The target is a DUF1579 domain-containing protein.

Target sequence: MAEQAAAPAEPAGASPQKPCSSEQHRQFDFWIGDWTVTQNGQPAGANTIELRHDGCVLSEAWTSVSGWSGSSLNVYDQASGRWHQTWVDASGVLLLLDGGFTDGHMVLSGTRAGPDGREVMNRIRWTPNADGSVRQHWQTSADGKSWTTVFDGQYVRVR

Starting minibinder sequence: MDEFIKKHLRKLKEIFKKNDYTDEQKKQIIKNFYATHFATYGLDEKEIDEEIDEMFKYVEEKLK

Predicted structure:
Amino acid sequence: MAEQAAAPAEPAGASPQKPCSSEQHRQFDFWIGDWTVTQNGQPAGANTIELRHDGCVLSEAWTSVSGWSGSSLNVYDQASGRWHQTWVDASGVLLLLDGGFTDGHMVLSGTRAGPDGREVMNRIRWTPNADGSVRQHWQTSADGKSWTTVFDGQYVRVR
Amino acid sequence: MDEFIKKHLRKLKEIFKKNDYTDEQKKQIIKNFYATHFATYGLDEKEIDEEIDEMFKYVEEKLK
Repeated sequence: MAEQAAAPAEPAGASPQKPCSSEQHRQFDFWIGDWTVTQNGQPAGANTIELRHDGCVLSEAWTSVSGWSGSSLNVYDQASGRWHQTWVDASGVLLLLDGGFTDGHMVLSGTRAGPDGREVMNRIRWTPNADGSVRQHWQTSADGKSWTTVFDGQYVRVR
Repeated sequence: MDEFIKKHLRKLKEIFKKNDYTDEQKKQIIKNFYATHFATYGLDEKEIDEEIDEMFKYVEEKLK
């Protein structure tokens, strides 16, 4: 099936000629919206996720209840077949995450130097719930084997 | 002493005076002020909890 291998650039189910319209490009759309975010029953912040650039980018604008803030850009990189997030924030942190959508979750991970210079592995899982809410579960690890939770946010849409 | 907590001390005092929160709820409110900041900085769960305990003691002292 040589001709089948020569046409990997045509996304299944996409409108012809329109970039970023494949099923994979829509895997993170459950996160689009204006959100109130809580952690363990208390307010944690507000998050706005917008679809930009003709459907090619999800842009995030996070503001915590204290006013600390950050932003991300999220893309499905068709060349690699993976999702990527670039996060930047008011503390000057750059966090790069990569992964994909599997078993009903968006799972992105990446490694960054922590406060004492040691490598810290990050894994964030977004889970869309049937009621339209979203869970964002952020874990870290020093060795990739033992993971601890550092943020567990419940997203509810702003009415 | 964390400059972040000093900056927001007035807001935290106001929040704690308006409601009868338990100590655990107050710690969670302080933790949520930092939200994902500790995570992006690279602290683990134990390190975060230790920071929150210190900040809680500081805020409670300033409420007196």

All structures and binding effects here are computed rather than measured, and may be mistaken.

With the starting design as the reference, what happens to predicted binding if we go with Q28F/N32L/A39R? It gets much weaker. In the reference, binder Gln28 hydrogen-bonds to target Asn40, binder Asn32 to target Gln39 and nearby backbone, and binder Ala39 rests against target Trp138 and Val150. The mutant cannot be placed reliably, so lost polar groups and crowding are only possible explanations.

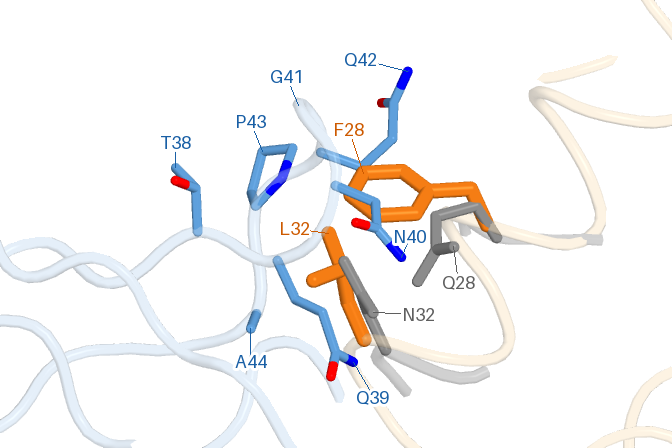
N32L and Q28F overlaid on the reference pose near target Gln39, Asn40 and Gln42, with old side chains gray, new ones orange and target residues blue. These views use one predicted model apiece and draw its polar contacts as dashes; the text counts only contacts that most of the models share.

Does F4W/I48V push the predicted affinity up or down? Down. Binder position 4, in helix 1, trades target Ser66 for Trp68, while the shorter Val48 in helix 3 loses target Val150. Giving up that hydrophobic contact may contribute.

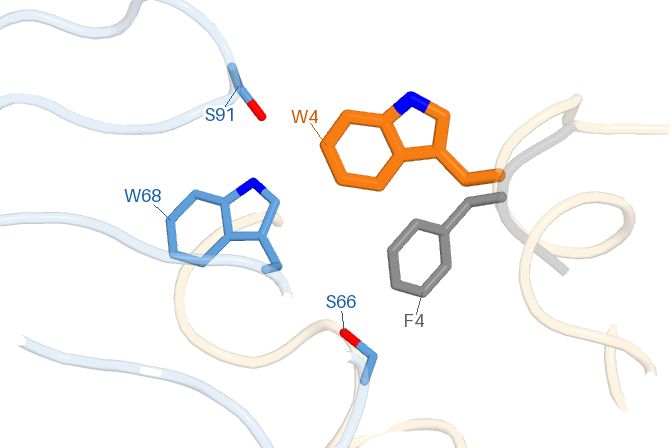
F4W beside target Ser66, Trp68 and Ser91.

What consequence does T36E/H37M have for modelled binding? Essentially none, so the reference stays. The pose shifts: in helix 2, binder position 36 leaves target Trp138 and Phe151 for Trp68, and Met37 lacks the histidine's hydrogen bonds to target Trp68 and Ser91. Those bonds appear dispensable or compensated.

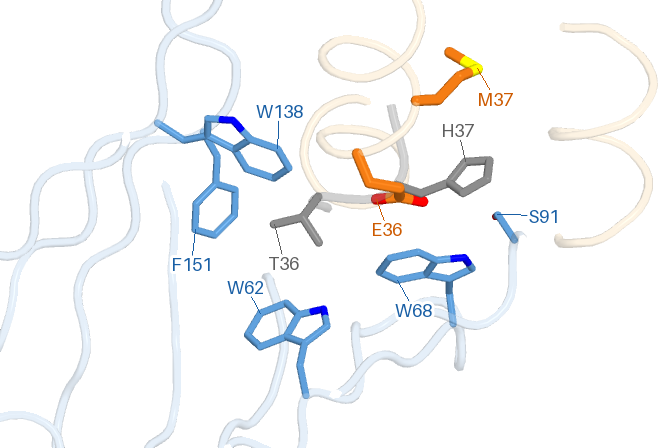
T36E and H37M near target Trp68, Ser91, Trp138 and Phe151.

In predicted binding, is E45L/I48V an improvement or a regression over the reference? A regression. Binder position 45 only grazes the target either way, but Val48 again loses target Val150, and hydrogen bonds to target Ser64 and Asp89 disappear. Suspicion falls on I48V, although it is never tested alone.

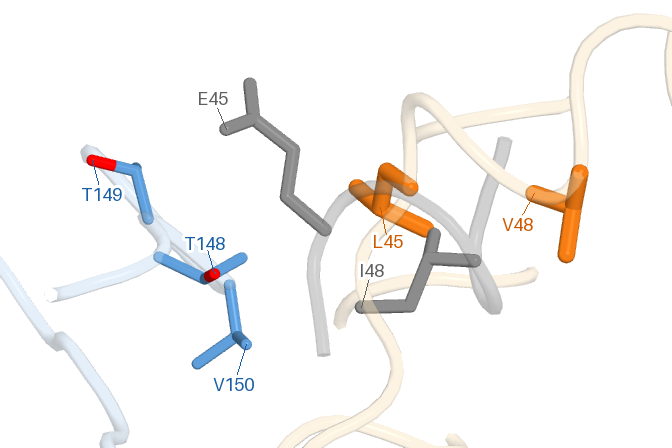
E45L and I48V beside target Thr148, Thr149 and Val150.

What happens to computed binding with Q28Y/T36W? It is roughly unchanged, and neither mutation is kept. Binder Tyr28 loses the hydrogen bond to target Asn40 but still lies against Asn40 and Gln42. In a shifted pose, binder Trp36, Phe4 and His8 all meet target Trp68, perhaps offsetting the contacts lost with Trp138 and Phe151.

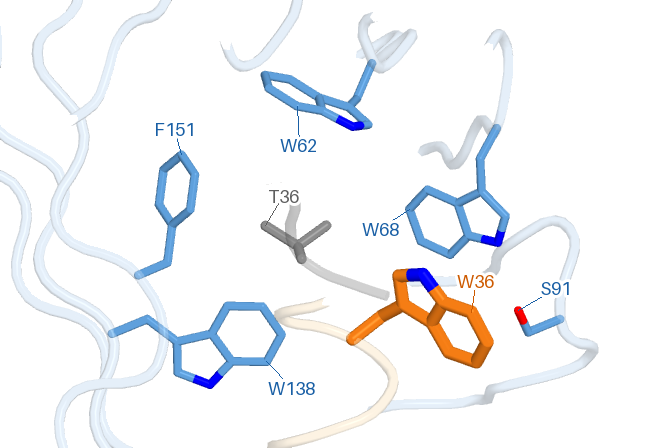
T36W among target Trp62, Trp68, Trp138 and Phe151.

Would you expect H8S/T40N to move affinity up or down? Sharply up, by prediction, and this mutant becomes the reference. Binder Thr40 touches target Trp87 and Trp138 and hydrogen-bonds to Asp89 and, through its backbone, Arg112. The asparagine replacing it bonds to Arg112 and leans on Pro115. Binder Ser8 lets go of target Ser66, and the pose shifts, bringing binder Ile15 onto target Val65. An amide plausibly suits the arginine, though neither mutation can take sole credit.

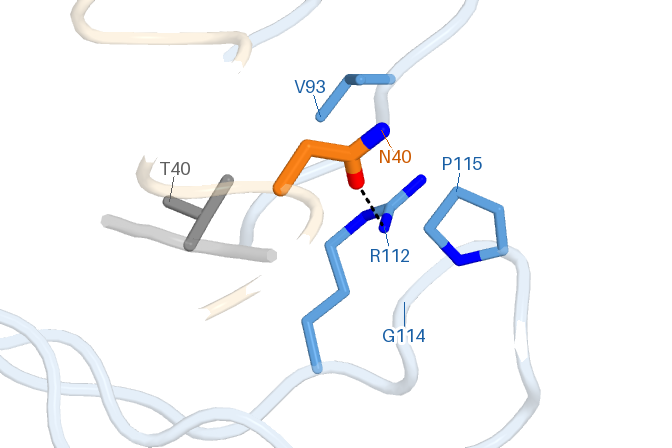
T40N near target Val93, Arg112 and Pro115, with the old binder overlaid on the new pose.

What does F33D/E45R do to predicted binding? It becomes far weaker. Binder Phe33, in helix 2, covers target Ser64, Ser66 and Trp68; Asp33 hydrogen-bonds to them instead, while binder Arg45 settles against target Thr148. However, the pose moves and binder Gln28 and Asn32 lose hydrogen bonds. The new bonds may not repay that loss and the cost of desolvating a carboxylate.

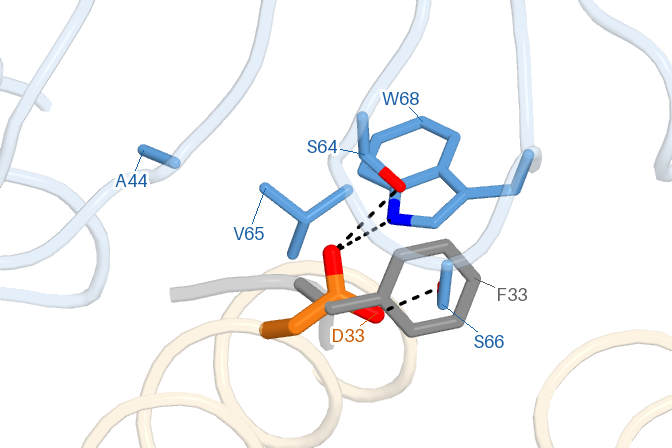
F33D beside target Ser64, Val65, Ser66 and Trp68.

Is F33I/L43M a step forward or back in modelled binding? A step back. Binder Ile33 touches target Ser64 and Val65, giving up Ser66 and Trp68, while loop position 43 offers little either way. Binder Gln28 also loses its hydrogen bond, so the cost may be spread across the interface.

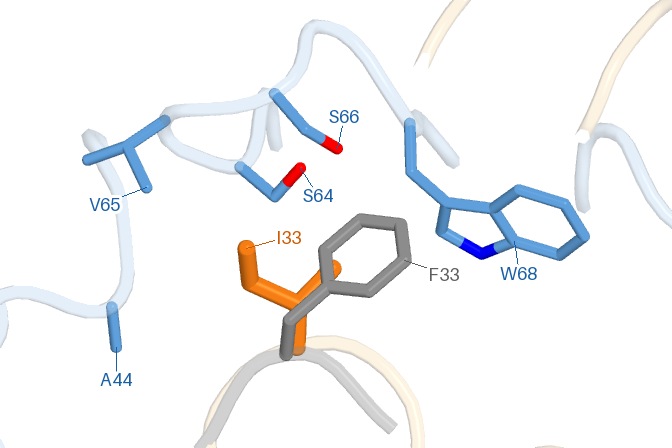
F33I beside target Ser64, Val65, Ser66 and Trp68.

How does predicted binding respond if we choose I29L/N40Q? It weakens greatly. Binder Leu29 keeps the contacts with target Gln42 and Pro43. Binder Gln40 lies against target Val93 and Pro115 but loses the bond to Arg112, suggesting that the extra methylene misplaces the amide.

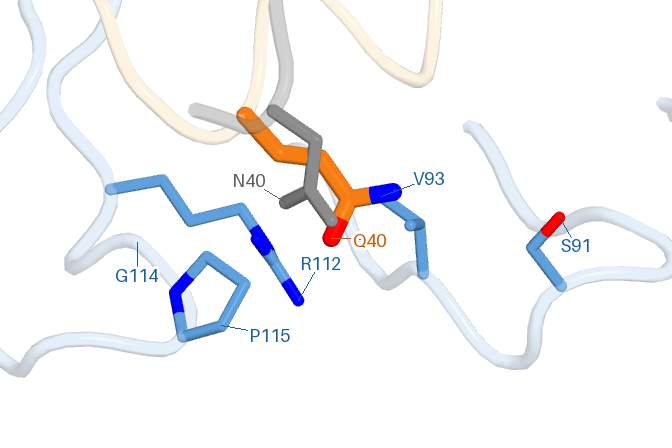
N40Q near target Val93, Arg112 and Pro115.

Which way does A35N/T36V push the computed affinity? Steeply down. Binder Val36 retains target Trp68 and Trp138 and adds Phe151, while binder position 35 moves from Phe151 to Val150. One turn away, binder Asn32 loses its bonds to the backbone of target Gln42 and Pro43, possibly because the larger Asn35 displaces it.

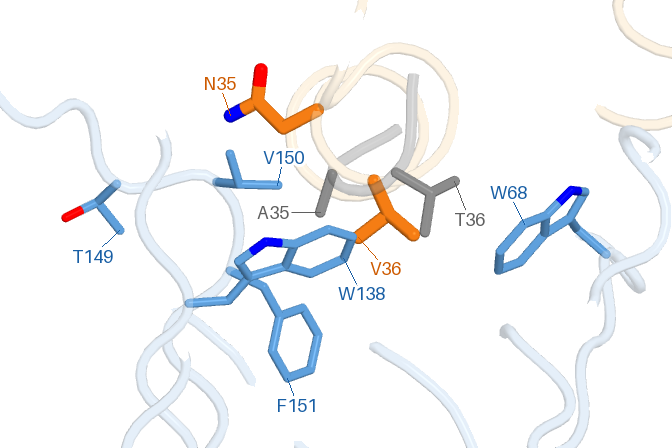
A35N and T36V near target Trp68, Trp138, Val150 and Phe151.

What effect is L12E/Q28L predicted to have on binding? It becomes much weaker. In the reference, binder Leu12 touches target Ser66 and binder Gln28 bonds to target Asn40. The mutant adds a charge at one site and removes an amide at the other, but without a trustworthy pose the cause stays uncertain.

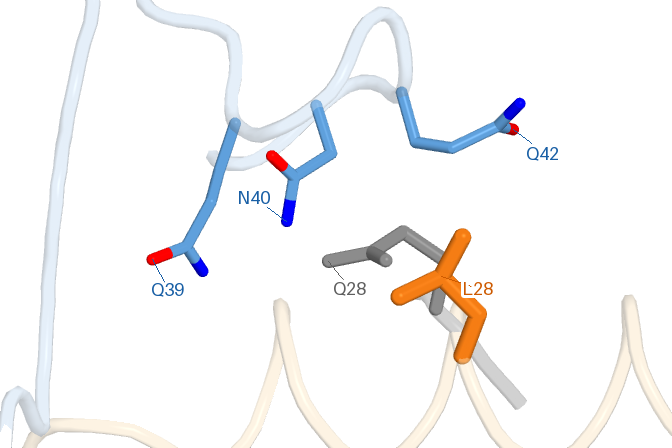
Q28L beside target Gln39, Asn40 and Gln42.

For predicted binding, is Y34F/T36V an improvement or a regression? An improvement, and the new reference. Binder position 34 makes no lasting target contact before or after, and position 36 stays against target Trp68 and Trp138. Both mutations remove a hydroxyl, but the contacts do not explain the gain.

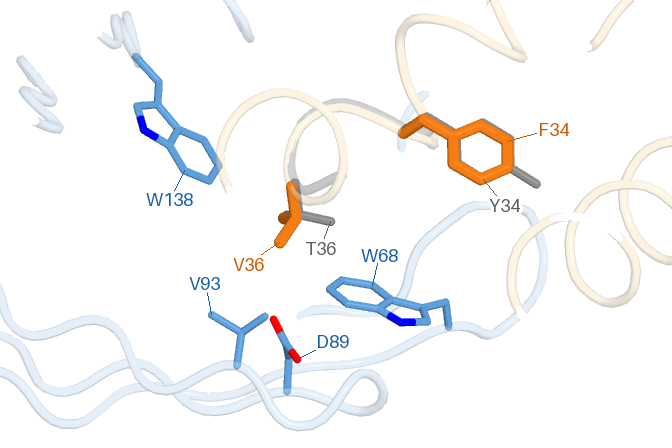
Y34F and T36V with target Trp68, Asp89, Val93 and Trp138.

What happens to modelled binding if we go with S8H/F33V/V36T? It improves, and these mutations are carried forward. Unlike serine, the restored binder His8 hydrogen-bonds to target Ser66 and touches Trp68, while binder Phe4 gains target Ala90 and Ser91. Binder Val33 keeps only target Ser66, and Thr36 retains the valine's partners. A smaller residue at 33 may let helix 1 approach this loop.

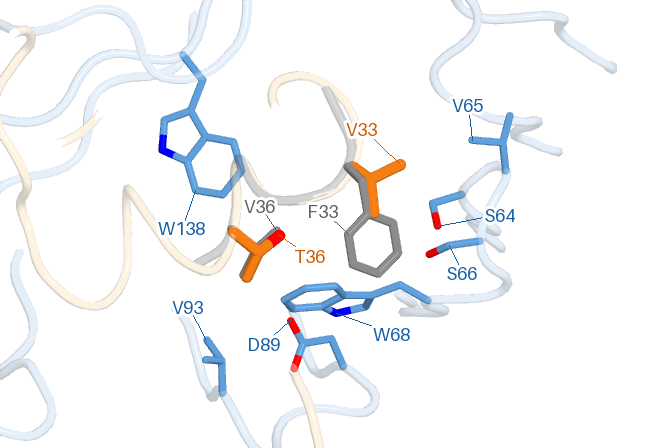
F33V and V36T near target Ser64, Ser66, Trp68 and Trp138.

In your view, does F38Y/N40K raise or lower the predicted affinity? Neither, it seems, so the reference stands. Either ring at binder position 38 contacts target Val150. Binder Lys40 keeps target Val93 and Pro115 and swaps the Arg112 bond for one to the Ser91 backbone, apparently an even trade.

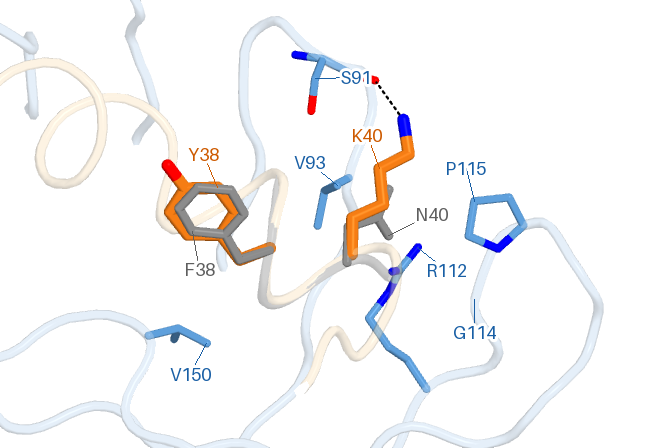
F38Y and N40K with target Ser91, Arg112, Pro115 and Val150.

What consequence does F4I/K11G/I29V have for computed binding? Little or none, and the mutant is set aside. Binder Ile4 only brushes target Trp68, Ala90 and Ser91, where phenylalanine sits closely. Binder Gly11 loses target Ser66, and binder Val29 loses target Pro43. These contacts seem to be secondary.

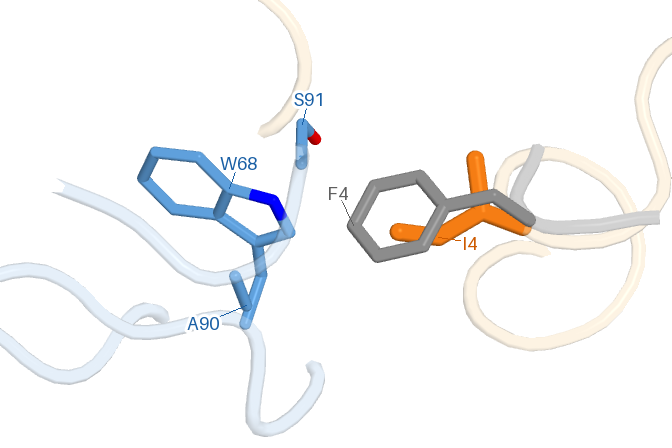
F4I beside target Trp68, Ala90 and Ser91.

Is Q28T/A39Y/N40W predicted to bind better or worse than the reference? Far worse. Binder Tyr39 adds target Thr140, and binder Trp40 spreads across target Val93, Arg112, Gly114 and Pro115. Yet the hydrogen bond to Arg112 is gone, and binder Thr28 no longer reaches target Asn40. Added bulk seems a poor substitute for those polar contacts.

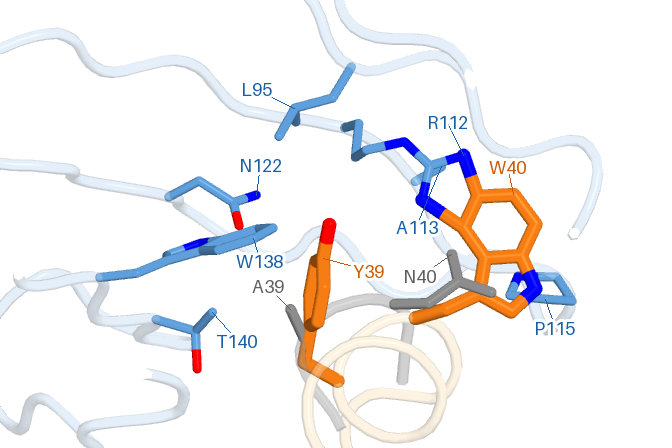
A39Y and N40W near target Arg112, Pro115, Trp138 and Thr140.

The best design overall differs from the start by F33V/Y34F/T40N and is predicted to bind far better, with a confidently modelled interface.

Its sequence: MDEFIKKHLRKLKEIFKKNDYTDEQKKQIIKNVFATHFANYGLDEKEIDEEIDEMFKYVEEKLK

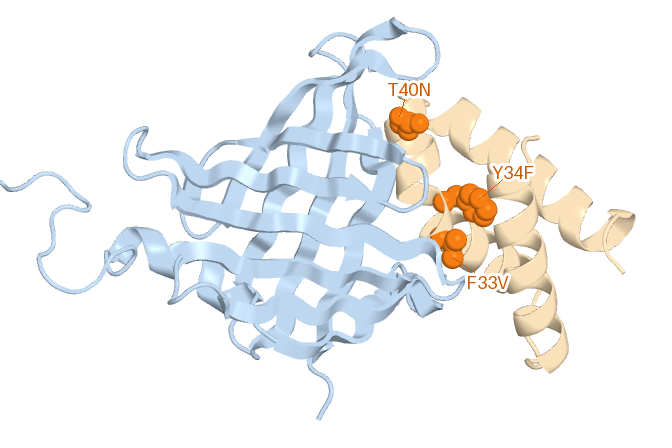
The whole final complex, with the target pale blue, the binder pale orange and side chains that differ from the start as orange spheres.

The predictions favor an interface carried by binder helix 2, with polar anchors at both ends. At one end, binder Asn32 bonds to the target backbone at Gln39, Gln42 and Pro43, supported by binder Gln28. At the other, binder position 40 does best with a hydrogen-bonding side chain beside target Pro115: asparagine, or comparably lysine. Between them, the favored binder residues are alanine at 35 and 39 and threonine or valine at 36, facing the target's aromatic rings. Binder Val33 together with His8 suits the loop around target Ser66, and the best designs keep binder Phe34 and Ile48.

Because mutations always come in groups, the binder changes to avoid are suspects only: aspartate or isoleucine at 33, larger residues at 35 or 39, glutamine or tryptophan at 40, valine at 48, glutamate at 12, and loss of the amide at 32 or 28, although tyrosine at 28 appears tolerated.